The binder covers a stretch of strands, flanked by helices and loops, on a DEAD/DEAH box helicase from a Nitrososphaeria archaeon. All structures and binding effects described here are computed predictions, with no laboratory measurement behind them.

The target sequence is MEGGTILKPFQLEAFNNWVKAGFRGVVIAPTGTGKTIIGGYAISRLKEPTLIICPTERLLKMRVERLREKFNIVATPYYGYIKRLSTTTVSIYNIVAMHHPELLDRFKLIILDEVHHAASNVFSRIIGLLSDGHKVMALTATLKLGS

The 66-residue minibinder starts as MSEEERVRNLQKIMAALSLILSPPEEIEEAKRVIESLTPEEFAKVMERLEGKVLSKETLWKAFAER

This is the structural model for those sequences.
């Protein structure tokens, strides 16, 4: 079944604002408020080939599980020796930036998860590989640097 | 706060998240402007960023109103 997950007003507002920004922007939402829901909604609404990039294998696994639970989206992990692609694929910043930059050309929606935890050089490399044809949504809990 | 001022304020929050997730072009010049800000100047720009979704437009507005 396609997801019947209902967005809270602030989540829907964030999605709409991201659309108004030309499908390219940073969504800031506190931990536990459902940033994954906003990303999953975008996948469900746009129905475009999607690459989700996470900072760690742990987050990758959580996102695969969450997309299945909330949106009935079957996402394929791509890291280590797993090299299978699907319409929704989840990988890790280091893998994409350093080993498989060509992945970005295979997908139209790019979701950058927990973007503030990506290593600076890795993040910069991925940004440099984006094109005008990409829709880009970055998700972060904060832009505030830790103490 | 040291650790090299938390690595130059995490390199001016990764050069304002690589100028709100480029493209399009002329990114390198604007990135240098962000990186050249003092910590105080950058903090004021970041305070003026509005909304839960940041874009190039919101970043430019924050600069313009500084």
């Amino acid at each position: 079944m396609e997801g019947g997950t209902i967005l809270k007003p602030f989540q829907l507002e964030a999605f709409n604002n991201w659309v108004k920004a030309g499908f390219r922007g940073v969504v800031i939402a506190p931990t536990g408020t459902g940033k994954t829901i906003i990303g999953g909604y975008a996948i469900s609404r746009l129905k475009e080939p999607t690459l989700i990039i996470c900072p760690t294998e742990r987050l990758l696994k959580m996102r695969v599980e969450r997309l299945r639970e909330k949106f009935n989206i079957v996402a394929t992990p791509y890291y280590g020796y797993i090299k299978r692609l699907s319409t929704t694929t989840v990988s890790i910043y280091n893998i994409v930036a350093m080993h498989h930059p060509e992945l970005l050309d295979r997908f139209k929606l790019i979701i950058l998860d927990e973007v503030h935890h990506a290593a600076s050089n890795v993040f910069s490399r991925i940004i440099g590989l984006l094109s005008d044809g990409h829709k880009v949504m970055a998700l972060t809990a904060t832009l505030k640097l830790g103490s | 706060m040291s650790e090299e001022e938390r690595v130059r304020n995490l390199q001016k929050i990764m050069a304002a998240l690589s100028l709100i997730l480029s493209p399009p072009e002329e990114i390198e010049e604007a990135k240098r402007v962000i990186e050249s800000l003092t910590p105080e100047e950058f903090a004021k720009v970041m305070e003026r960023l509005e909304g839960k979704v940041l874009s190039k437009e919101t970043l430019w507005k924050a600069f313009a109103e500084r």

Every mutation is in the binder. Each mutant is made from and compared with the working design, the best one so far.

## Position 16

Ala16 lies in the first helix of the starting binder, which cannot be placed reliably on the target. What does A16L do to the predicted interaction?

It tightens it, and the mutant becomes the working design. Leu16 has no consistent target contact in this pose, so the contacts leave the gain unexplained. Leucine may help organize the binder itself.

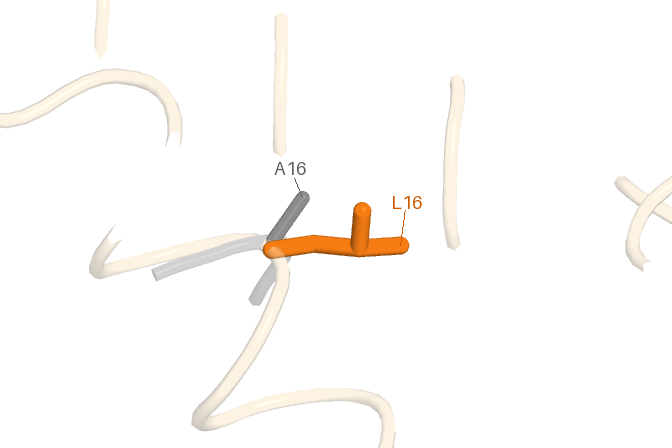
A16L has no target residue near enough to draw; in these close-ups the old side chain is gray, the new one orange and target residues blue. Only one of the repeated predictions is pictured each time, with dashes for its possible hydrogen bonds; the discussion ignores those that don't recur across predictions.

## Position 19

Leu19, in the same helix, has no regular partner on the target. Would the L19V mutant be expected to bind better or worse?

Better, and it is carried forward. Val19 also stays clear of the target, while binder Pro23 gains contact with target Leu130 and binder Leu54 leaves target Leu143. Any benefit of the shorter side chain seems indirect.

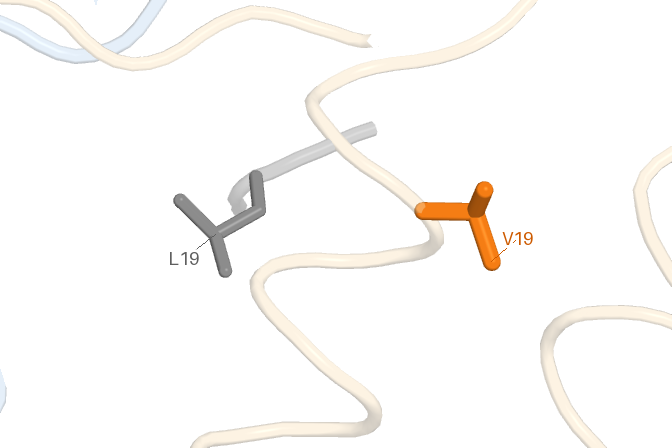
L19V is shown with no target residue in drawing range.

## Positions 8, 20 and 53

In the first helix, Arg8 has no lasting target contact and Ile20 grazes target Arg24, Gly25 and Val26. Val53, in the binder's strand, rests on target Ala14, Asn17 and Trp18. Does the R8F, I20M, V53P mutant retain, exceed or fall short of the working design's predicted binding?

It falls far short, with no dependable pose, and is dropped. Proline is a plausible culprit because it lacks a backbone NH and suits strands poorly, but its effect is not isolated.

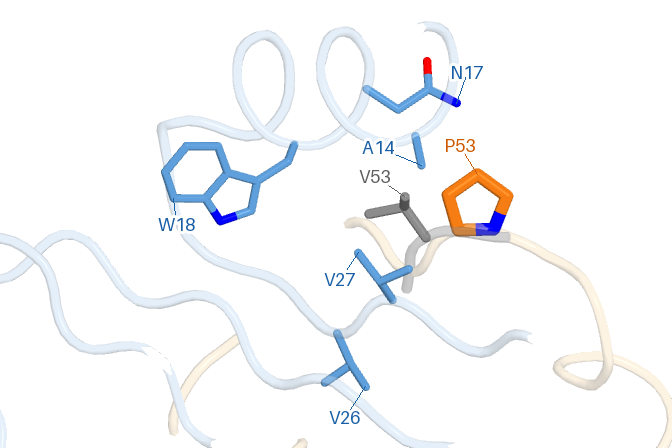
V53P is shown with target Ala14, Asn17, Trp18, Val26 and Val27.

## Positions 21, 24 and 54

Loop residue Leu21 makes a backbone hydrogen bond to target Arg24 and touches Gly25, Val26, Phe123, Val136 and Ala138. The binder's Pro24, in its second helix, brushes target Asp132. Strand residue Leu54 pairs its backbone with target Val26 and leans on Ile28. What do L21E, P24K and L54D do to the modelled interaction?

They loosen it greatly, leaving the pose uncertain, and are discarded. Putting carboxylates where two leucines met hydrophobic surface is probably costly, though no mutation can be blamed alone.

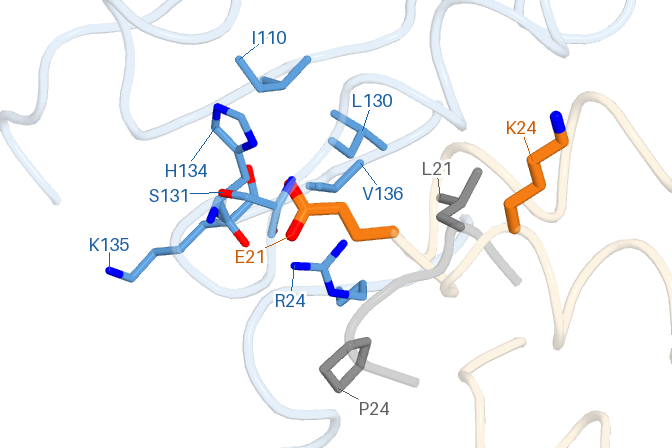
L21E and P24K are laid onto the earlier pose, near target Arg24, Leu130, Ser131 and Val136.

## Position 21

Leu21 still sits among target Val26, Phe123, Val136 and Ala138. Is the L21F mutant predicted to bind better or worse?

Worse, so leucine stays. The pose shifts, Phe21 finds no stable contact, and binder Met14 and Leu17 lose target partners, although binder Lys12 and Ala15 gain some. The ring may fit poorly where leucine sat.

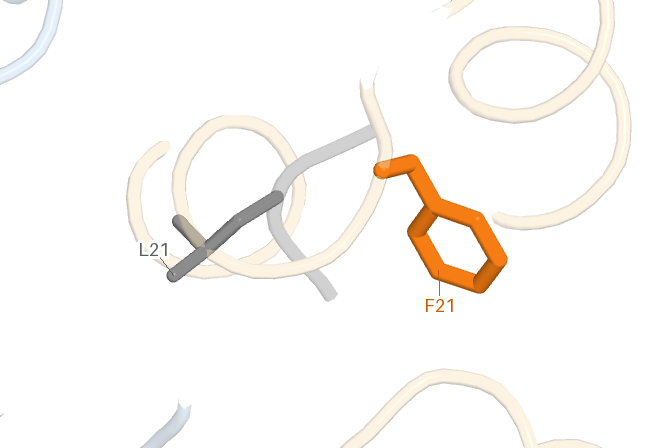
L21F is shown with no target residue close enough to draw.

## Positions 9 and 52

Asn9, in the first helix, only skims target Leu145. Lys52, in the strand, hydrogen-bonds to target Ile28, backbone to backbone. Does the N9M, K52G mutant retain, exceed or fall short of the working design's computed binding?

It exceeds it, and both mutations are kept. In a shifted pose, Met9 lies against target Lys144 and Leu145, Gly52 preserves the backbone pairing, and binder Lys12 bonds to the backbone of target Val115 and Ala118. Methionine likely suits its leucine neighbor better than asparagine does, but the credit cannot be divided.

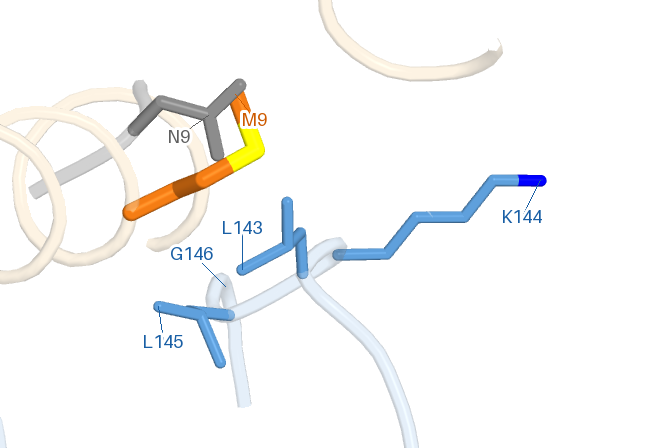
N9M is shown beside target Leu143, Lys144, Leu145 and Gly146.

## Positions 15 and 55

Ala15, in the first helix, touches target Phe123, Ser124 and Ile127, while loop residue Ser55 just reaches target Ala21. What do A15K and S55T do to the predicted interaction?

They tighten it and join the working design. The pose moves again. Lys15 takes over Lys12's bonds to the backbone of target Val115 and Ala118 and lies along Val115 and Phe123, while Thr55 settles on target Ala21. Binder Leu16 now meets target Ile28 and Thr140, and binder Val19 meets target Val26. The gain may reflect this whole rearrangement.

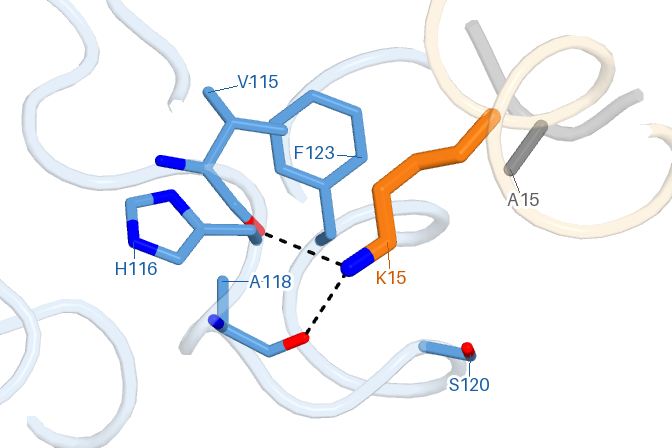
A15K is shown with target Val115, His116, Ala118, Ser120 and Phe123.

## Positions 2 and 46

Ser2, at the binder's start, is away from the target, and Met46, in the third helix, lightly touches target Leu143. Would the S2T, M46I mutant be expected to bind better or worse?

Neither; it is about the same and is not adopted. Thr2 remains free, and Ile46 and binder Leu49 press on target Leu143. Binder Glu50 loses its hydrogen bond to target Thr142, so small changes may cancel.

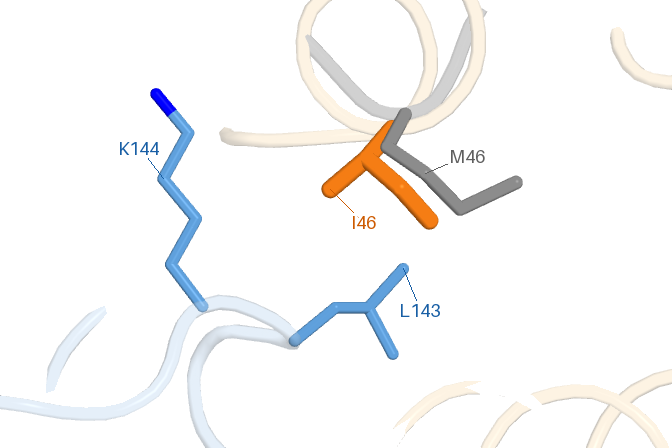
M46I is shown next to target Leu143 and Lys144.

## Position 57

Glu57, in the fourth helix, has no sustained target contact. Does the E57N mutant retain, exceed or fall short of the working design's predicted binding?

It retains it, and the working design is unchanged. Asn57 is equally detached, suggesting that this charge matters little.

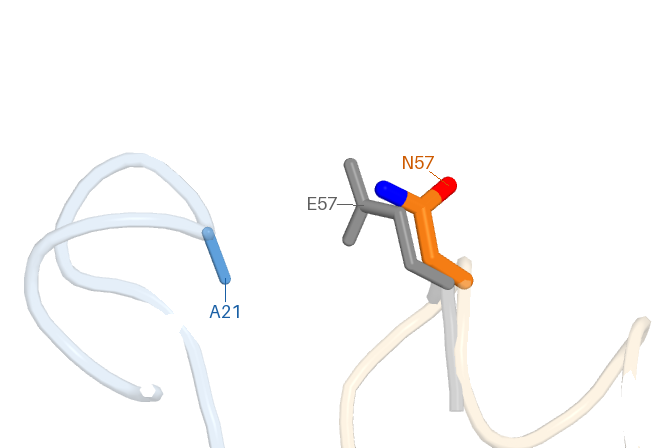
E57N is shown with target Ala21.

## Position 53

Strand residue Val53 nestles against target Ala14, Asn17, Gly25 and Val26. What does V53Y do to the modelled interaction?

It loosens it, so valine stays. Tyr53 reaches target Glu13 and hydrogen-bonds to Asn17 but leaves Ala14, Gly25 and Val26. Binder Val19 also loses its backbone bond to target Arg24. The ring seems too large for valine's niche.

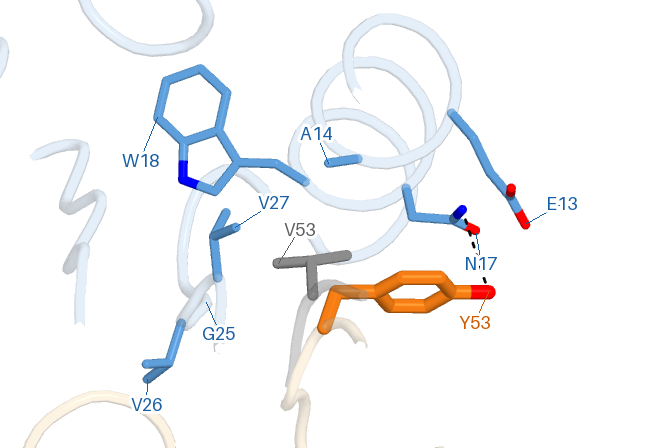
V53Y is shown among target Glu13, Ala14, Asn17, Trp18, Gly25 and Val26.

## Position 19 again

Val19 now makes a backbone hydrogen bond to target Arg24 and touches Val26, Phe123 and Ala138. Is the V19W mutant predicted to bind better or worse?

Much worse, and it is set aside. Trp19 spreads across target Arg24, Gly25, Val26, Ile127, Val136 and Ala138, but the backbone bond disappears. Binder Leu16 leaves target Ile28 and Thr140, and binder Lys15 no longer lies against target Val115. The bulky indole probably displaces the helix.

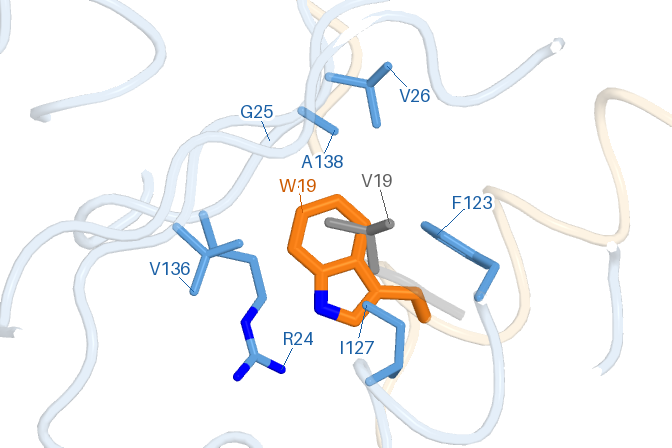
V19W is shown with target Arg24, Val26, Phe123, Ile127, Val136 and Ala138.

## Positions 5, 51 and 54

Glu5, in the first helix, touches target Leu145. In the strand, Gly51 pairs its backbone with target Ile28, and Leu54 pairs with target Val26 while covering Val26 and Ile28. Does the E5A, G51P, L54F mutant retain, exceed or fall short of the working design's computed binding?

It falls far short and is dropped. Ala5 loses its contact, Phe54 keeps leucine's partners, and Pro51 merely grazes target Phe10 and Ile28 through Pro30, without the backbone bond. Disrupted strand pairing is the likeliest cause, though proline is not tested alone.

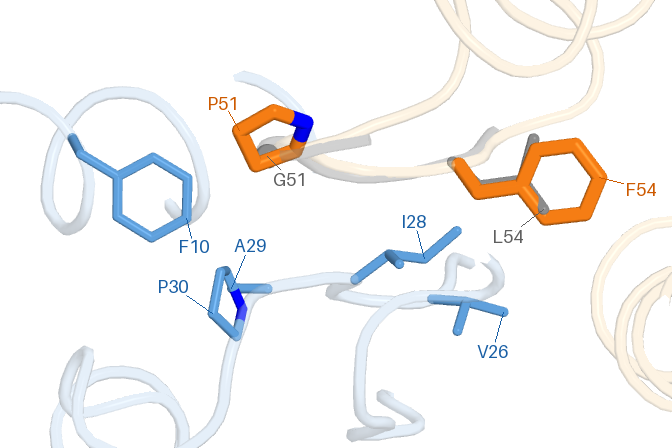
L54F and G51P are shown with target Phe10, Val26, Ile28, Ala29 and Pro30.

## Positions 35 and 59

Neither Glu35, in the second helix, nor Leu59, in the fourth, engages the target. What do E35D and L59F do to the predicted interaction?

Nothing notable; it holds, and they are not adopted. Both new residues remain off the interface, which probably explains the tolerance despite small contact changes elsewhere.

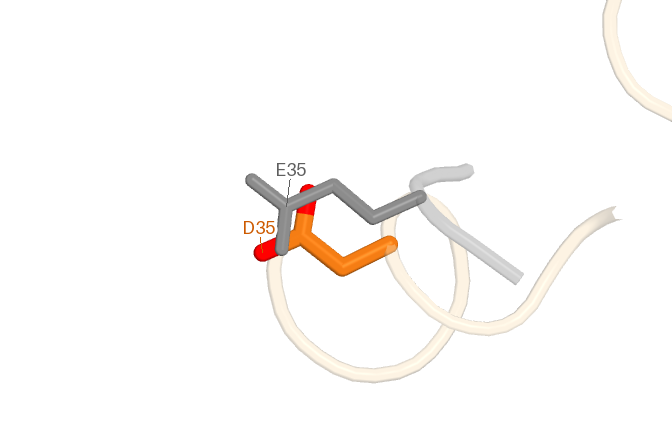
E35D is shown with no target residue near enough to appear.

## Positions 49, 54 and 57

Leu49, in the third helix, brushes target Ile28 and Leu143. Leu54 covers target Val26 and Ile28, and Glu57 is free. Would the L49F, L54A, E57R mutant be expected to bind better or worse?

Worse, so it is discarded. Phe49 rests on target Ile28 and Arg57 finds no partner. Ala54 keeps the backbone bond to target Val26 but loses leucine's side-chain contacts, and binder Leu16 also leaves target Ile28. Reduced hydrophobic cover may be responsible, although the mutations are not separated.

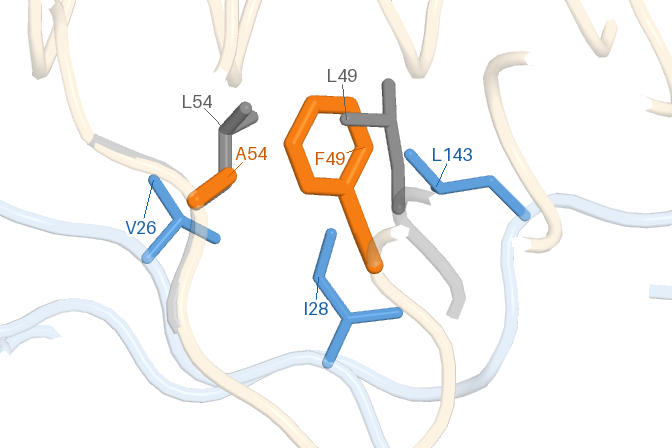
L54A and L49F are shown with target Val26, Ile28 and Leu143.

## Position 20

Ile20, in the first helix, sits against target Gly25. Does the I20V mutant retain, exceed or fall short of the working design's modelled binding?

It retains it, and isoleucine stays. Val20 makes the same contact, so the extra carbon appears dispensable.

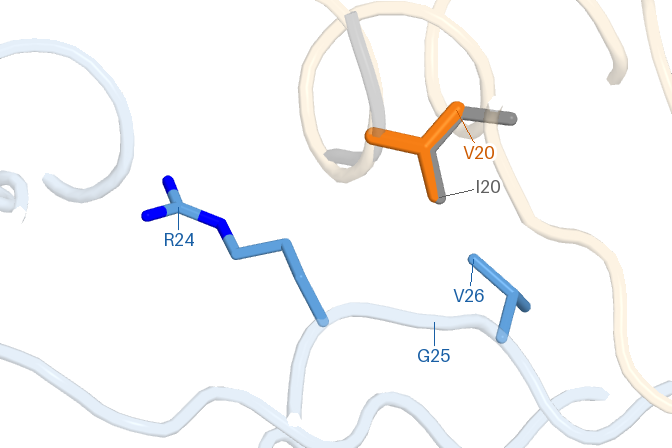
I20V is shown beside target Arg24, Gly25 and Val26.

## Positions 19, 49 and 52

Val19 touches target Val26, Phe123 and Ala138 and bonds to Arg24. Leu49 skims target Ile28 and Leu143, and Gly52 pairs with target Ile28. What do V19A, L49V and G52K do to the predicted interaction?

They loosen it sharply and are dropped. Ala19 loses the bond and only brushes its neighbors, Val49 hardly reaches target Ile28, and Lys52 keeps the pairing. Alanine may underfill the hydrophobic site, but the other mutations could contribute.

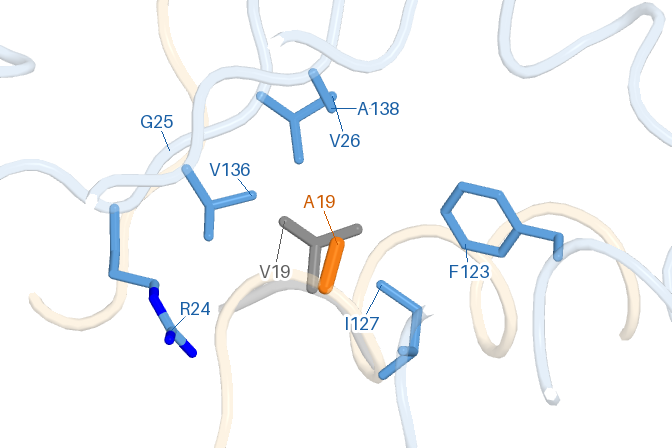
V19A is shown with target Arg24, Val26, Phe123, Ile127 and Ala138.

## Positions 12 and 15

In the first helix, Lys12 grazes target Leu143 and Ser147, while Lys15 bonds to the backbone of target Val115 and Ala118 and touches Phe123. Is the K12Y, K15D mutant predicted to bind better or worse?

Neither, and both lysines stay. Tyr12 contacts target Val115, His116, Leu143 and Leu145 and hydrogen-bonds to Thr140 and the Thr142 backbone. Asp15 still touches target Phe123 but bonds to Ser124 instead. These gains may offset the lost lysine bonds and binder Leu16's departure from target Ile28 and Thr140.

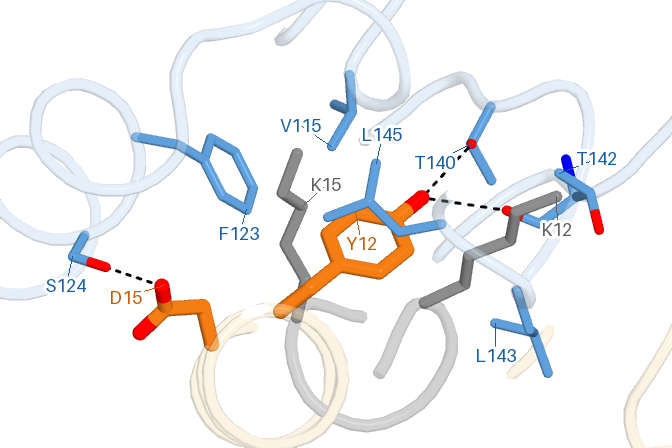
K15D and K12Y are shown with target Val115, Phe123, Ser124, Thr140, Thr142 and Leu143.

## Position 5

Glu5 lies against target Leu145. Does the E5F mutant retain, exceed or fall short of the working design's computed binding?

It retains it and is not carried forward. Phe5 makes no persistent contact, so this peripheral one seems to count for little.

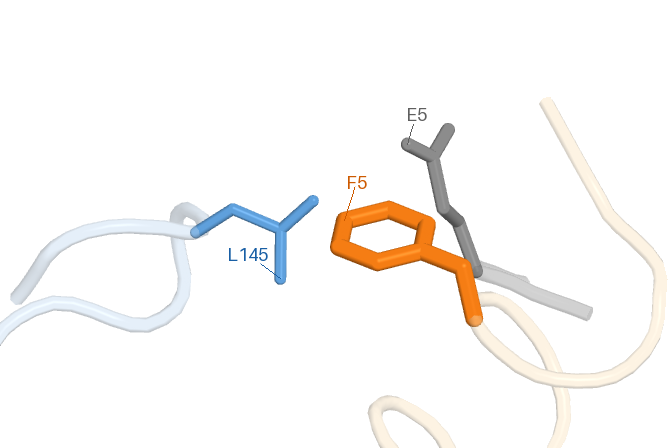
E5F is shown with target Leu145.

## Positions 6, 59 and 63

Arg6, in the first helix, and Leu59 and Phe63, in the fourth, all lack regular target contacts. What do R6K, L59F and F63I do to the predicted interaction?

They tighten it and are kept. None of the new residues engages the target, and binder Glu50 loses a bond to the target Lys144 backbone, so contacts do not explain the gain. L59F made no notable difference alongside E35D, and no mutation here can be singled out.

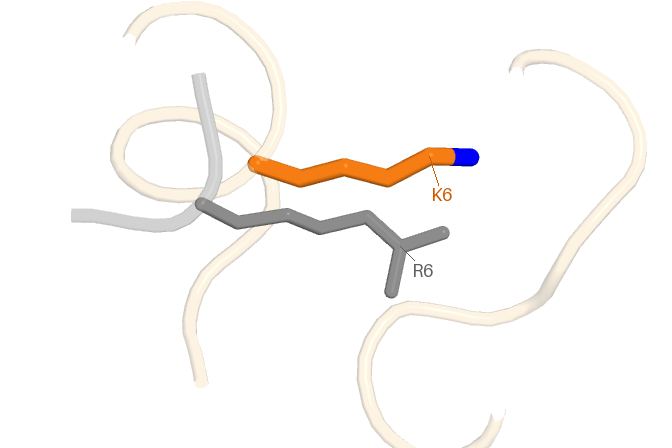
R6K is shown with no target residue within drawing distance.

## The resulting design

This last mutant is the best overall, combining R6K, N9M, A15K, A16L, L19V, K52G, S55T, L59F and F63I. It is predicted to bind far better than the start, with a confidently modelled interface.

Its sequence is MSEEEKVRMLQKIMKLLSVILSPPEEIEEAKRVIESLTPEEFAKVMERLEGGVLTKETFWKAIAER

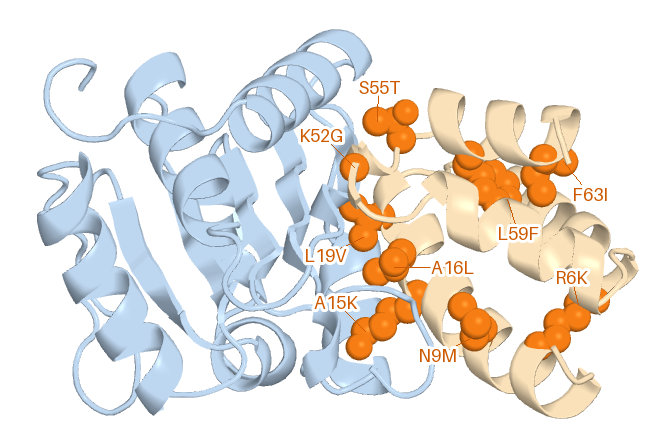
The final complex shows the target in pale blue and the binder in pale orange, with side chains that differ from the start as orange spheres.

## What this target wants

The predictions favor a binder strand paired with the target's, Gly51 and Gly52 bonding to target Ile28 and Leu54 to target Val26. That strand does well with a compact side chain at 53, facing target Ala14, Trp18 and Gly25, and a sizeable hydrophobic one at 54, covering target Val26 and Ile28.

They also favor aliphatic residues along the first helix: Met9 by target Leu143 and Leu145, Leu16 over target Val26, Ile28 and Thr140, Val19 among target Val26, Phe123 and Ala138, and isoleucine or valine at 20. At the edges, binder Lys15 bonds to the backbone of target Val115 and Ala118, though Asp15 with Tyr12 does about as well. Binder Glu50 meets target Thr142 to Lys144, and binder Thr55 rests on target Ala21.

The clearest things the predictions disfavor are the aromatic rings tried at binder positions 19, 21 and 53. Proline in the strand, acids in place of Leu21 and Leu54, and alanine at 19 or 54 also look unfavorable, though each is seen only alongside other mutations.